# Exploring a minibinder for ALG13, side chain by side chain

The target is the UDP-N-acetylglucosamine transferase subunit ALG13.

Target sequence: MICVTVGTHEQQFDRLVEYMDNWAASHDEEVIIQTGYSKIEPKNCKWQRFYLQHEMDQFIQDARIVVTHGGPCCYIEVLKLGKVPIVVPRRHMYGEHVDDHQFEIGKKLKEQRNNIILIEDINKLGYALEHYDEIIKDMNHTTPDLLNVEFCKEFTKIVDQLFE

Starting minibinder sequence: MTALEEMELFLIENFEDFKDLKEALRTVRERVEKHGDTEETKRKFAEARKLSKAYFNKLFFGN

Predicted starting complex, target first:
Amino acid sequence: MICVTVGTHEQQFDRLVEYMDNWAASHDEEVIIQTGYSKIEPKNCKWQRFYLQHEMDQFIQDARIVVTHGGPCCYIEVLKLGKVPIVVPRRHMYGEHVDDHQFEIGKKLKEQRNNIILIEDINKLGYALEHYDEIIKDMNHTTPDLLNVEFCKEFTKIVDQLFE
Amino acid sequence: MTALEEMELFLIENFEDFKDLKEALRTVRERVEKHGDTEETKRKFAEARKLSKAYFNKLFFGN
Repeated sequence: MICVTVGTHEQQFDRLVEYMDNWAASHDEEVIIQTGYSKIEPKNCKWQRFYLQHEMDQFIQDARIVVTHGGPCCYIEVLKLGKVPIVVPRRHMYGEHVDDHQFEIGKKLKEQRNNIILIEDINKLGYALEHYDEIIKDMNHTTPDLLNVEFCKEFTKIVDQLFE
Repeated sequence: MTALEEMELFLIENFEDFKDLKEALRTVRERVEKHGDTEETKRKFAEARKLSKAYFNKLFFGN
């Protein structure tokens, strides 16, 4: 099964949802899409705008391939499972985000850690899906020392210390 | 911008997909409510942004 998530950002990610729905129409593998605020409703995939957290966690755990937007929270969880995510960053030029910071972060992560498949051109996503097992053989599979929950706690500690 | 608006924008732009972002936002709002939108609050928030970004970069990129 392939799990696709666009995150919870209020702008649409129709580019990713539409591509994956069209891809599912011509392939036998099940695709599950969390569509968020995207306007396209998939025809060939299981989908919801938002799944419960335990449902998303289960989909990500069970997936052979996880396709994520460029938000670190989501692909950090995939990396923690020892999986190589396919990351499709939201872009300003398509009205998907206020800037290109997801793309810039993704580029830096790919360069420094080689632990994600970064998709710049959506038309290369199909190749990445179809050759995933071959592509990941040469990639870094080590889990980074990332504590997603601990970051927000550390932020709170930093603020509290500065006001003490 | 107000001290609250600057910090809210920082959290949204840099960390919006993180779990517990609502808790981080609540902490910021409580500090503005208690200490006010002063130059000292703005200076402390600017330092918090700097320290938080440095911490994130160390954990996420390893440097």

All structures and outcomes here are computed predictions, untested by experiment.

## Trial 1: Glu16Pro + Arg31Gln + Leu59Phe

These replacements are likely detrimental to binding relative to the template, the best design so far, which remains the starting sequence. There, binder Glu16 hydrogen-bonds to target His9 and His97, Arg31 forms a salt bridge with target Asp160, and Leu59 rests on target Leu146. Proline lacks a polar side chain and glutamine lacks a charge, so either could cost a polar contact, but the variant has no reliable pose to check.

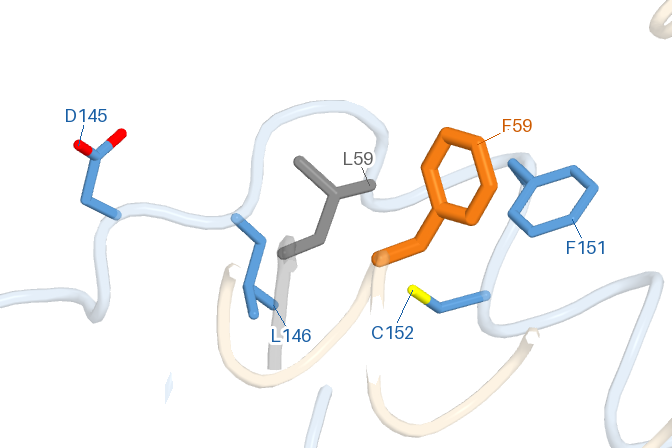
Leu59Phe near target Leu146 and Phe151, with the old side chain gray, the new one orange and target residues blue. Throughout, dashed lines are the polar contacts of just the one model drawn; the discussion ignores those that don't recur across predictions.

## Trial 2: Glu16Gly + Phe18Tyr + Arg31Glu

The predicted verdict on this variant is destabilizing for binding. Binder Phe18 reaches from a loop to target Pro72, Cys73, Phe151 and Cys152, a nonpolar patch that may not suit a hydroxyl. Glu31 could also repel target Asp160, and Gly16 has no side chain for hydrogen bonding. The new contacts are uncertain.

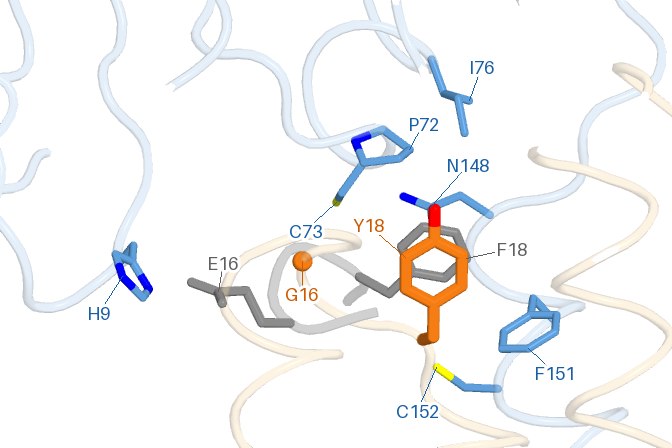
Phe18Tyr and Glu16Gly laid onto the template's pose, near target His9, Pro72 and Phe151.

## Trial 3: Asp17Glu + Arg31Gln + Phe60Ile

What this trio is expected to do to binding is weaken it. In the template, loop residue Asp17 touches target Cys73, and Phe60 in the third helix meets target Tyr75, Ile76, Leu109 and Leu146. Both change shape while Arg31 loses its charge, and no single replacement can be blamed.

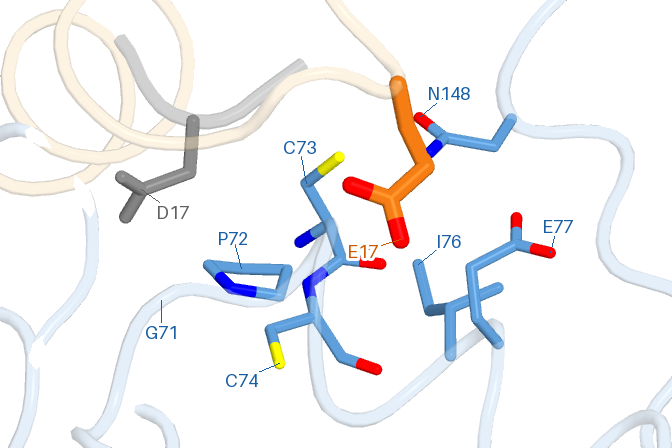
Asp17Glu laid onto the template's pose, near target Pro72, Cys73 and Cys74.

## Trial 4: Leu51Ala + Phe61Met + Gly62Arg

Relative to the template, these replacements make the modelled interaction weaker. Binder Leu51 lies against target Ile158, Phe61 against target Lys108 and Leu109, and Gly62 grazes target Arg113. The variant cannot be placed reliably, but lost hydrophobic surface and repulsion between arginines are plausible costs.

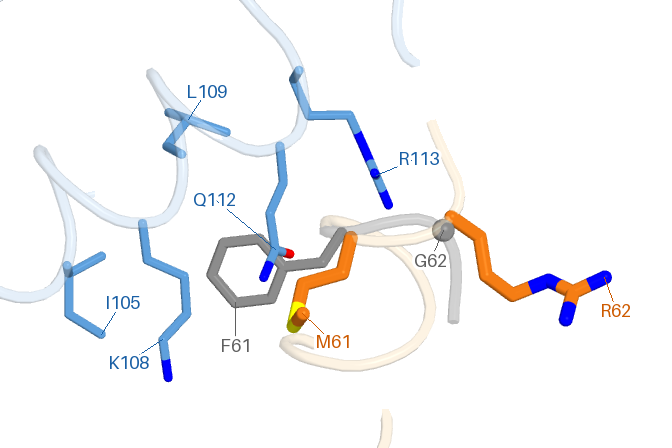
Phe61Met and Gly62Arg beside target Lys108, Leu109 and Arg113.

## Trial 5: Ala24Pro + Arg31Gln + Ala48Leu

This combination is likely detrimental to binding. Binder Ala24 sits in the second helix against target Phe155, where proline could distort the backbone. Ala48 only brushes target Ile158, Val159 and Leu162, and whether leucine fits is unclear. Arg31Gln again appears in a weaker design, but never alone.

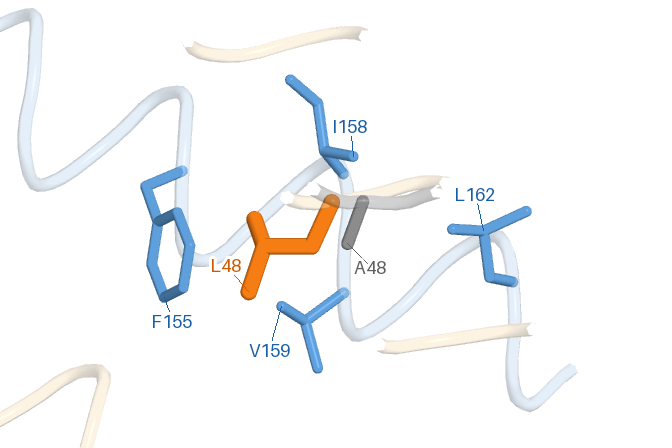
Ala48Leu laid onto the template's pose, near target Ile158, Val159 and Leu162.

## Trial 6: Ile12Gln + Val32His + Phe60Ile

The computed verdict is stabilizing for binding, and this variant becomes the template. Binder Ile60 retains only target Ile76 from phenylalanine's partners, Gln12 now grazes target Glu10, and position 32 still makes no steady contact.

Elsewhere, binder Glu16 and Asp17 gain hydrogen bonds to the backbone of target His9 and Thr8, respectively. Binder Ala24 reaches target Cys152, while Thr41 leaves target Phe163. Better loop anchoring may explain the gain, though which replacement causes it is unknown.

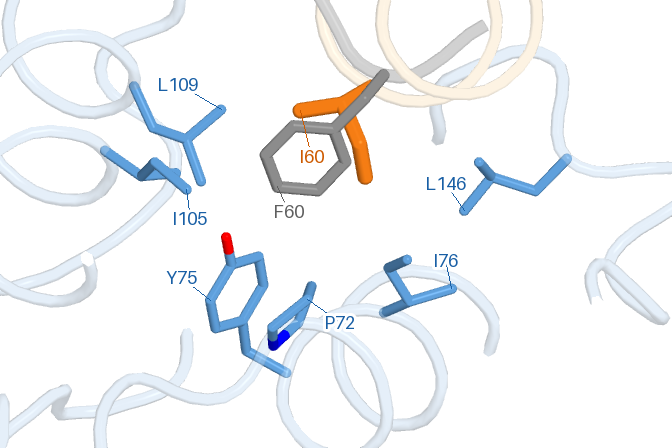
Phe60Ile among target Tyr75, Ile76, Leu109 and Leu146.

## Trial 7: Arg31Asn + His35Leu + Tyr55Asn

These replacements leave predicted binding about as it is, so the template stays. Binder Asn31 trades the salt bridge with target Asp160 for a hydrogen bond, and Leu35 touches target Phe163 as histidine did. Asn55 largely gives up tyrosine's packing against target Phe151 and Glu154, while binder Glu13 picks up target Val98. Gains and losses may cancel, and the salt bridge seems dispensable here.

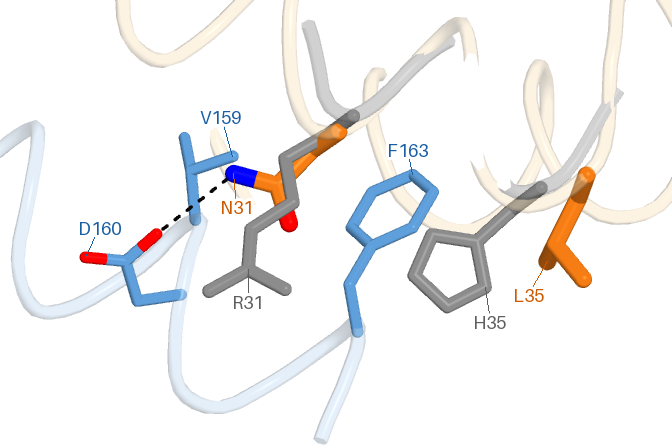
Arg31Asn and His35Leu beside target Val159, Asp160 and Phe163.

## Trial 8: Asp20Val

Asp20Val makes the predicted interaction weaker than the template's. Binder Asp20, early in the second helix, touches target Cys152 and lies near the like charge of target Glu150. Removing that repulsion might seem helpful, so the old contacts do not explain the result, and the new ones are unresolved.

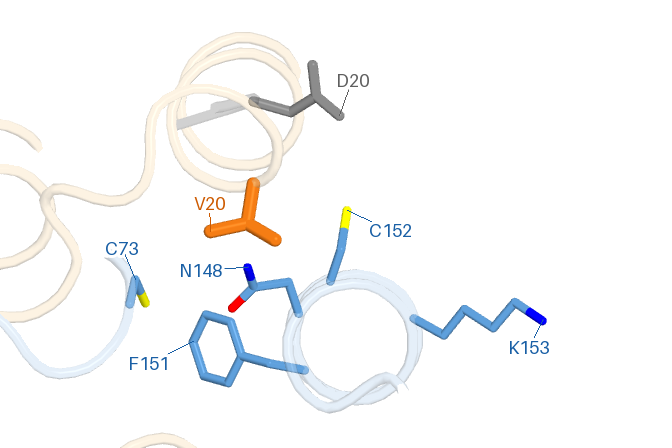
Asp20Val near target Asn148, Cys152 and Lys153.

## Trial 9: Phe18Pro

Phe18Pro is likely harmful to binding. It removes the binder ring that covers target Pro72, Cys73, Phe151 and Cys152. No dependable pose emerges, but proline probably cannot span that patch and may also bend the loop.

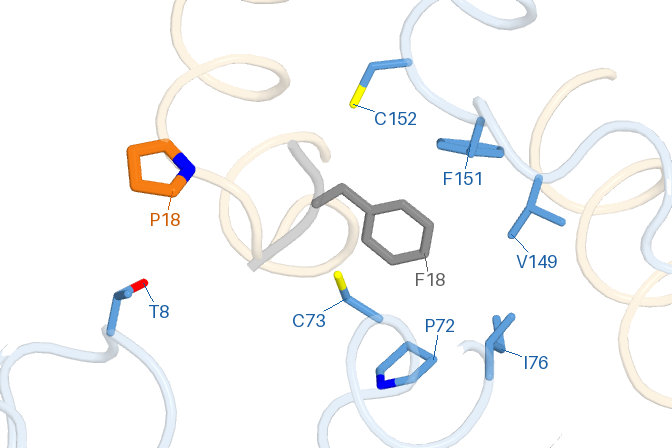
Phe18Pro laid onto the template's pose, near target Pro72, Cys73, Phe151 and Cys152.

## Trial 10: Leu21Phe

This replacement is predicted to stabilize binding and enters the template. Both side chains, in the binder's second helix, merely skim target Cys152, so local contacts do not explain the gain. It may be indirect: binder Phe15 now meets target Cys152 and Phe155, although Glu16 loses hydrogen bonds to target His97 and the His9 backbone.

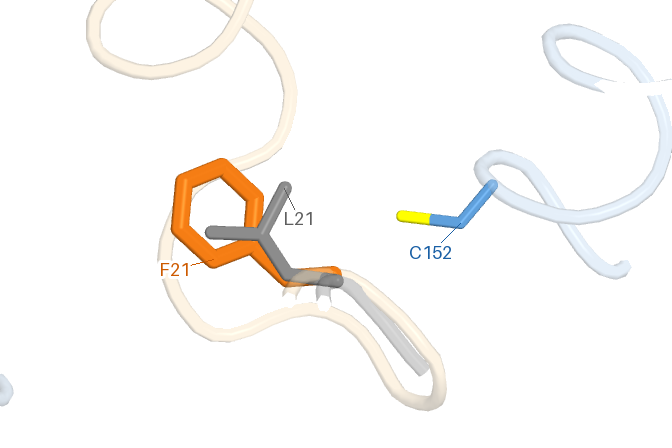
Leu21Phe beside target Cys152.

## Trial 11: Phe21Leu + Val28Ala + Arg49Asn

What these replacements do to predicted binding is strengthen it greatly, and all are carried forward. The restored binder Leu21 nestles against target Phe151, Cys152 and Phe155, where Phe21 hardly made contact. Position 28 shifts from target Phe155 to Val159, and position 49 still has no steady partner. Binder Phe10, Gln12 and Asn14 gain contacts with target Phe151, Val98 and Pro72, respectively, though some nearby packing is lost.

Leucine was present at 21 before without this fit, so its companions probably matter. The smaller Ala28 may let the second helix settle differently, but no variant isolates it.

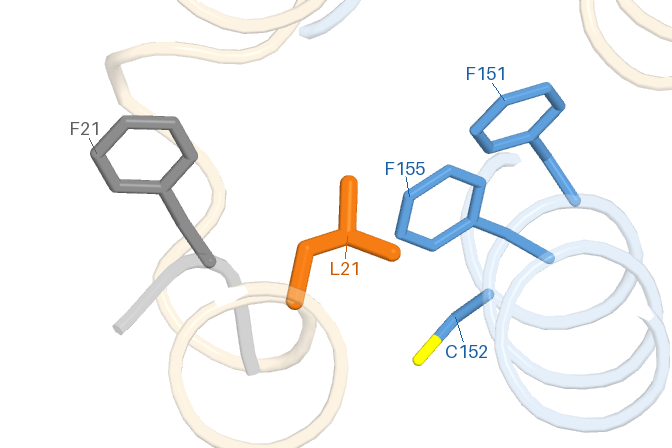
Phe21Leu with target Phe151, Cys152 and Phe155.

## Trial 12: Phe15Ala + Ala48Val + Leu51Pro

Relative to the new template, this set makes the modelled interaction far weaker. Binder Phe15 loses the ring that lay on target Cys73 and Phe151, while proline replaces the leucine facing target Ile158 and may disrupt the third helix. Val48 adds bulk near target Leu162. With no trustworthy pose, their roles remain uncertain.

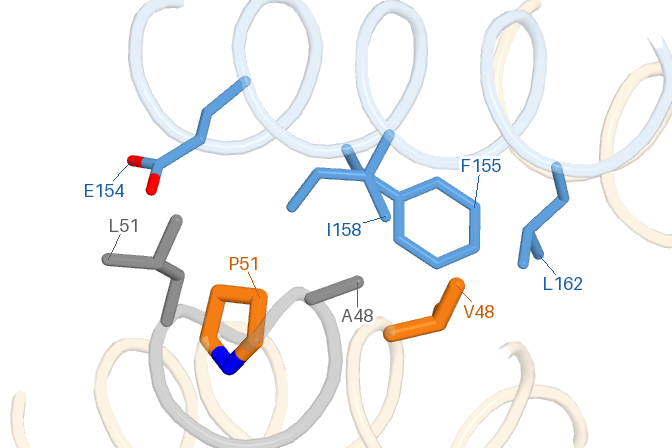
Ala48Val and Leu51Pro near target Phe155, Ile158 and Leu162.

## Trial 13: Phe15Val

On its own, Phe15Val is likely very detrimental to binding. Valine is still hydrophobic, but probably too short to reach from the binder loop across target Cys73 and Phe151. Although its placement is unresolved, the result suggests that losing this ring also hurt the previous variant.

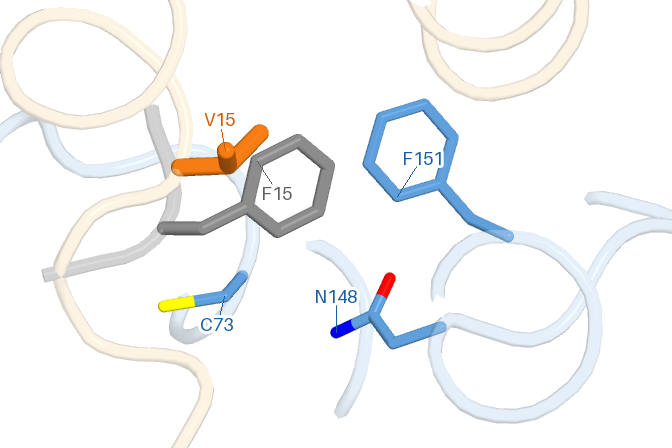
Phe15Val beside target Cys73, Asn148 and Phe151.

## Trial 14: Leu11Tyr

The predicted verdict on Leu11Tyr is strongly destabilizing for binding. Leu11, in the binder's first helix, presses against target Phe155, whereas tyrosine finds no lasting contact. Binder Leu25 picks up that target ring, apparently without compensating. The site seems to prefer a compact, nonpolar side chain.

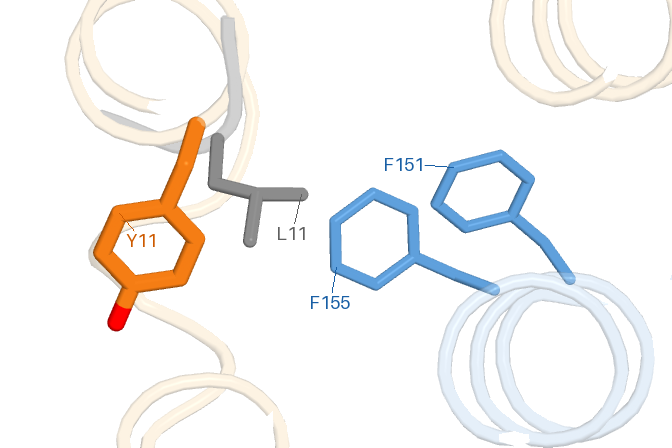
Leu11Tyr near target Phe151 and Phe155.

## Trial 15: Gln12Phe + Ser52Arg + Phe61Tyr

Together, these replacements are expected to weaken binding sharply. Binder Gln12 touches target Val98, Ser52 sits against target Phe155, and Phe61 lies along target Ile105, Lys108, Leu109 and Gln112. Crowding a long, charged arginine into serine's space is a plausible problem, but the new pose is uncertain and any of the replacements could contribute.

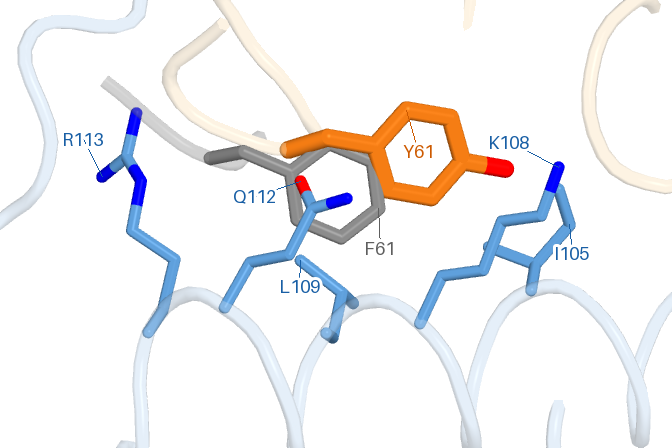
Phe61Tyr among target Ile105, Lys108, Leu109 and Gln112.

## Trial 16: Asp17Glu

Asp17Glu makes the computed interaction much weaker. In this template, binder Asp17 touches target Gly7 and hydrogen-bonds to target His69 and to both the backbone and side chain of Thr8. Glutamate keeps the charge but adds a methylene, which may spoil that geometry, though its contacts cannot be assigned.

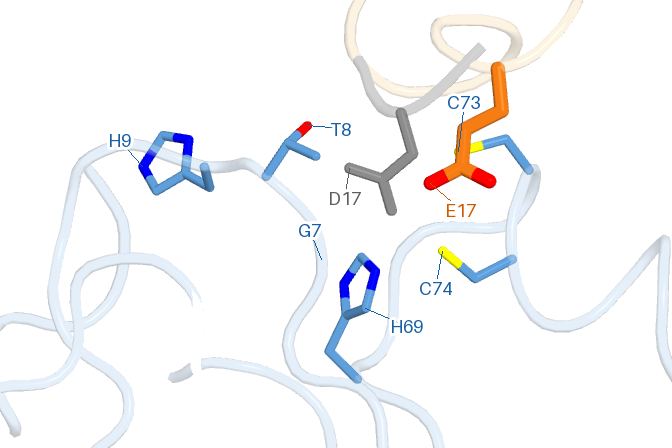
Asp17Glu beside target Gly7, Thr8 and His69.

## Trial 17: Phe56Leu

Phe56Leu is likely highly detrimental to binding. The ring, on the binder's third helix, spans target Pro72 and Ile105, while leucine meets target Phe151 instead. Binder Gln12 and Glu13 also lose target Val98 and Asp99, and Glu16 moves its hydrogen bond from target His9 to the Thr8 backbone. The ring may help seat the whole binder.

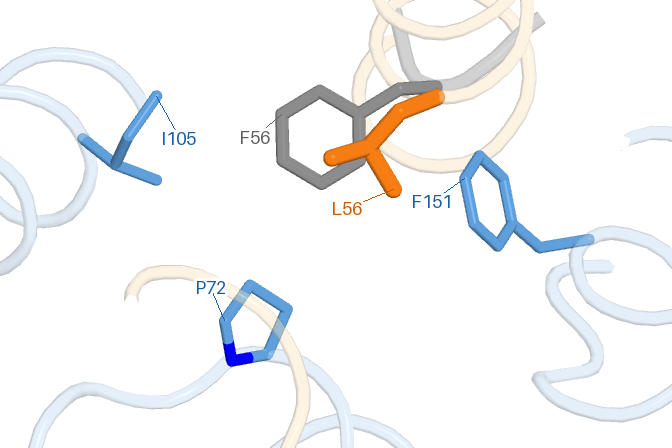
Phe56Leu with target Pro72, Ile105 and Phe151.

## Trial 18: Lys58Leu

The prediction for Lys58Leu is a large destabilization of binding. Binder Lys58, in the third helix, makes only glancing contact with target Leu146, and the variant has no reliable placement. The contacts do not explain this loss.

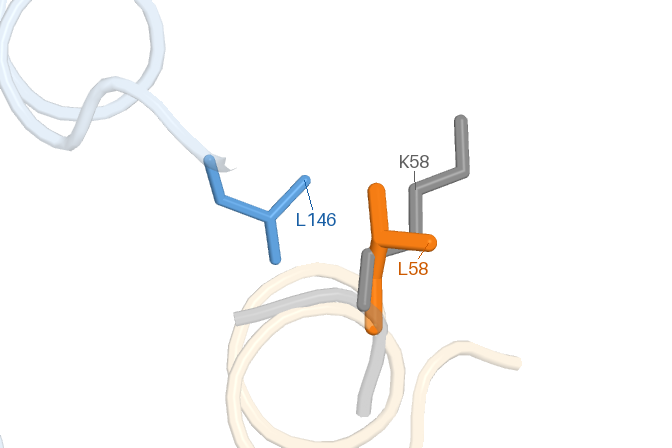
Lys58Leu near target Leu146.

## Trial 19: Ala28Lys

What Ala28Lys does to modelled binding is weaken it severely. Binder Ala28 sits against hydrophobic target Val159. Lysine's position is uncertain, but its length and charge probably fit poorly where the shorter, nonpolar alanine and valine were accommodated.

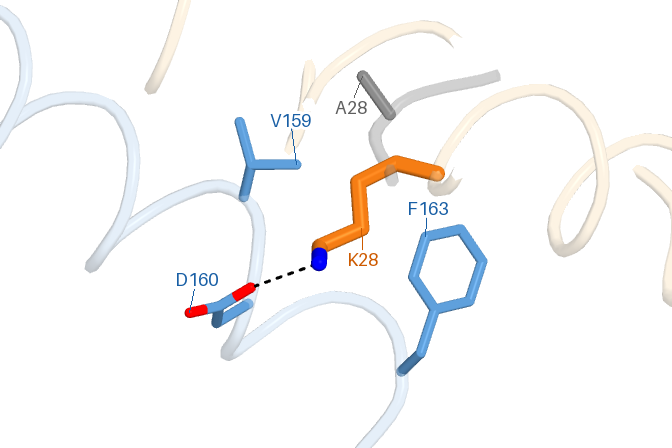
Ala28Lys near target Val159, Asp160 and Phe163.

## The final design: Ile12Gln + Val28Ala + Val32His + Arg49Asn + Phe60Ile

The best design comes from trial 11. It is predicted to bind far better than the start, with a confidently modelled interface.

Final sequence: MTALEEMELFLQENFEDFKDLKEALRTARERHEKHGDTEETKRKFAEANKLSKAYFNKLIFGN

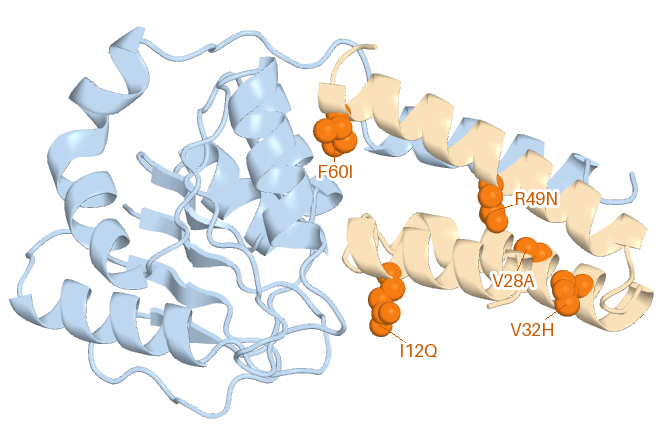
The final complex, with the target pale blue, the binder pale orange and side chains that differ from the start as orange spheres.

## What ALG13 wants from a binder

The predictions favor closely fitted hydrophobic cover for the target helix bearing Phe151, Phe155 and Val159: leucine at binder positions 11 and 21, phenylalanine at 15 and 18, and a small nonpolar residue at 28. Around target Pro72, Ile76, Ile105 and Leu109, they favor binder Phe56 and accept isoleucine at 60. Binder Phe61 also packs there, though it was never replaced alone.

For polar anchoring, they favor the short binder Asp17 against target Thr8 and His69. Binder Asp20 and Lys58 also appear worth keeping, for reasons the contacts do not reveal.

The predictions argue against shrinking the binder's rings at 15, 18 or 56, lengthening Asp17, or placing tyrosine at 11 or lysine at 28. Proline in the binding loop or helices also looks risky, although only Phe18Pro tests it in isolation.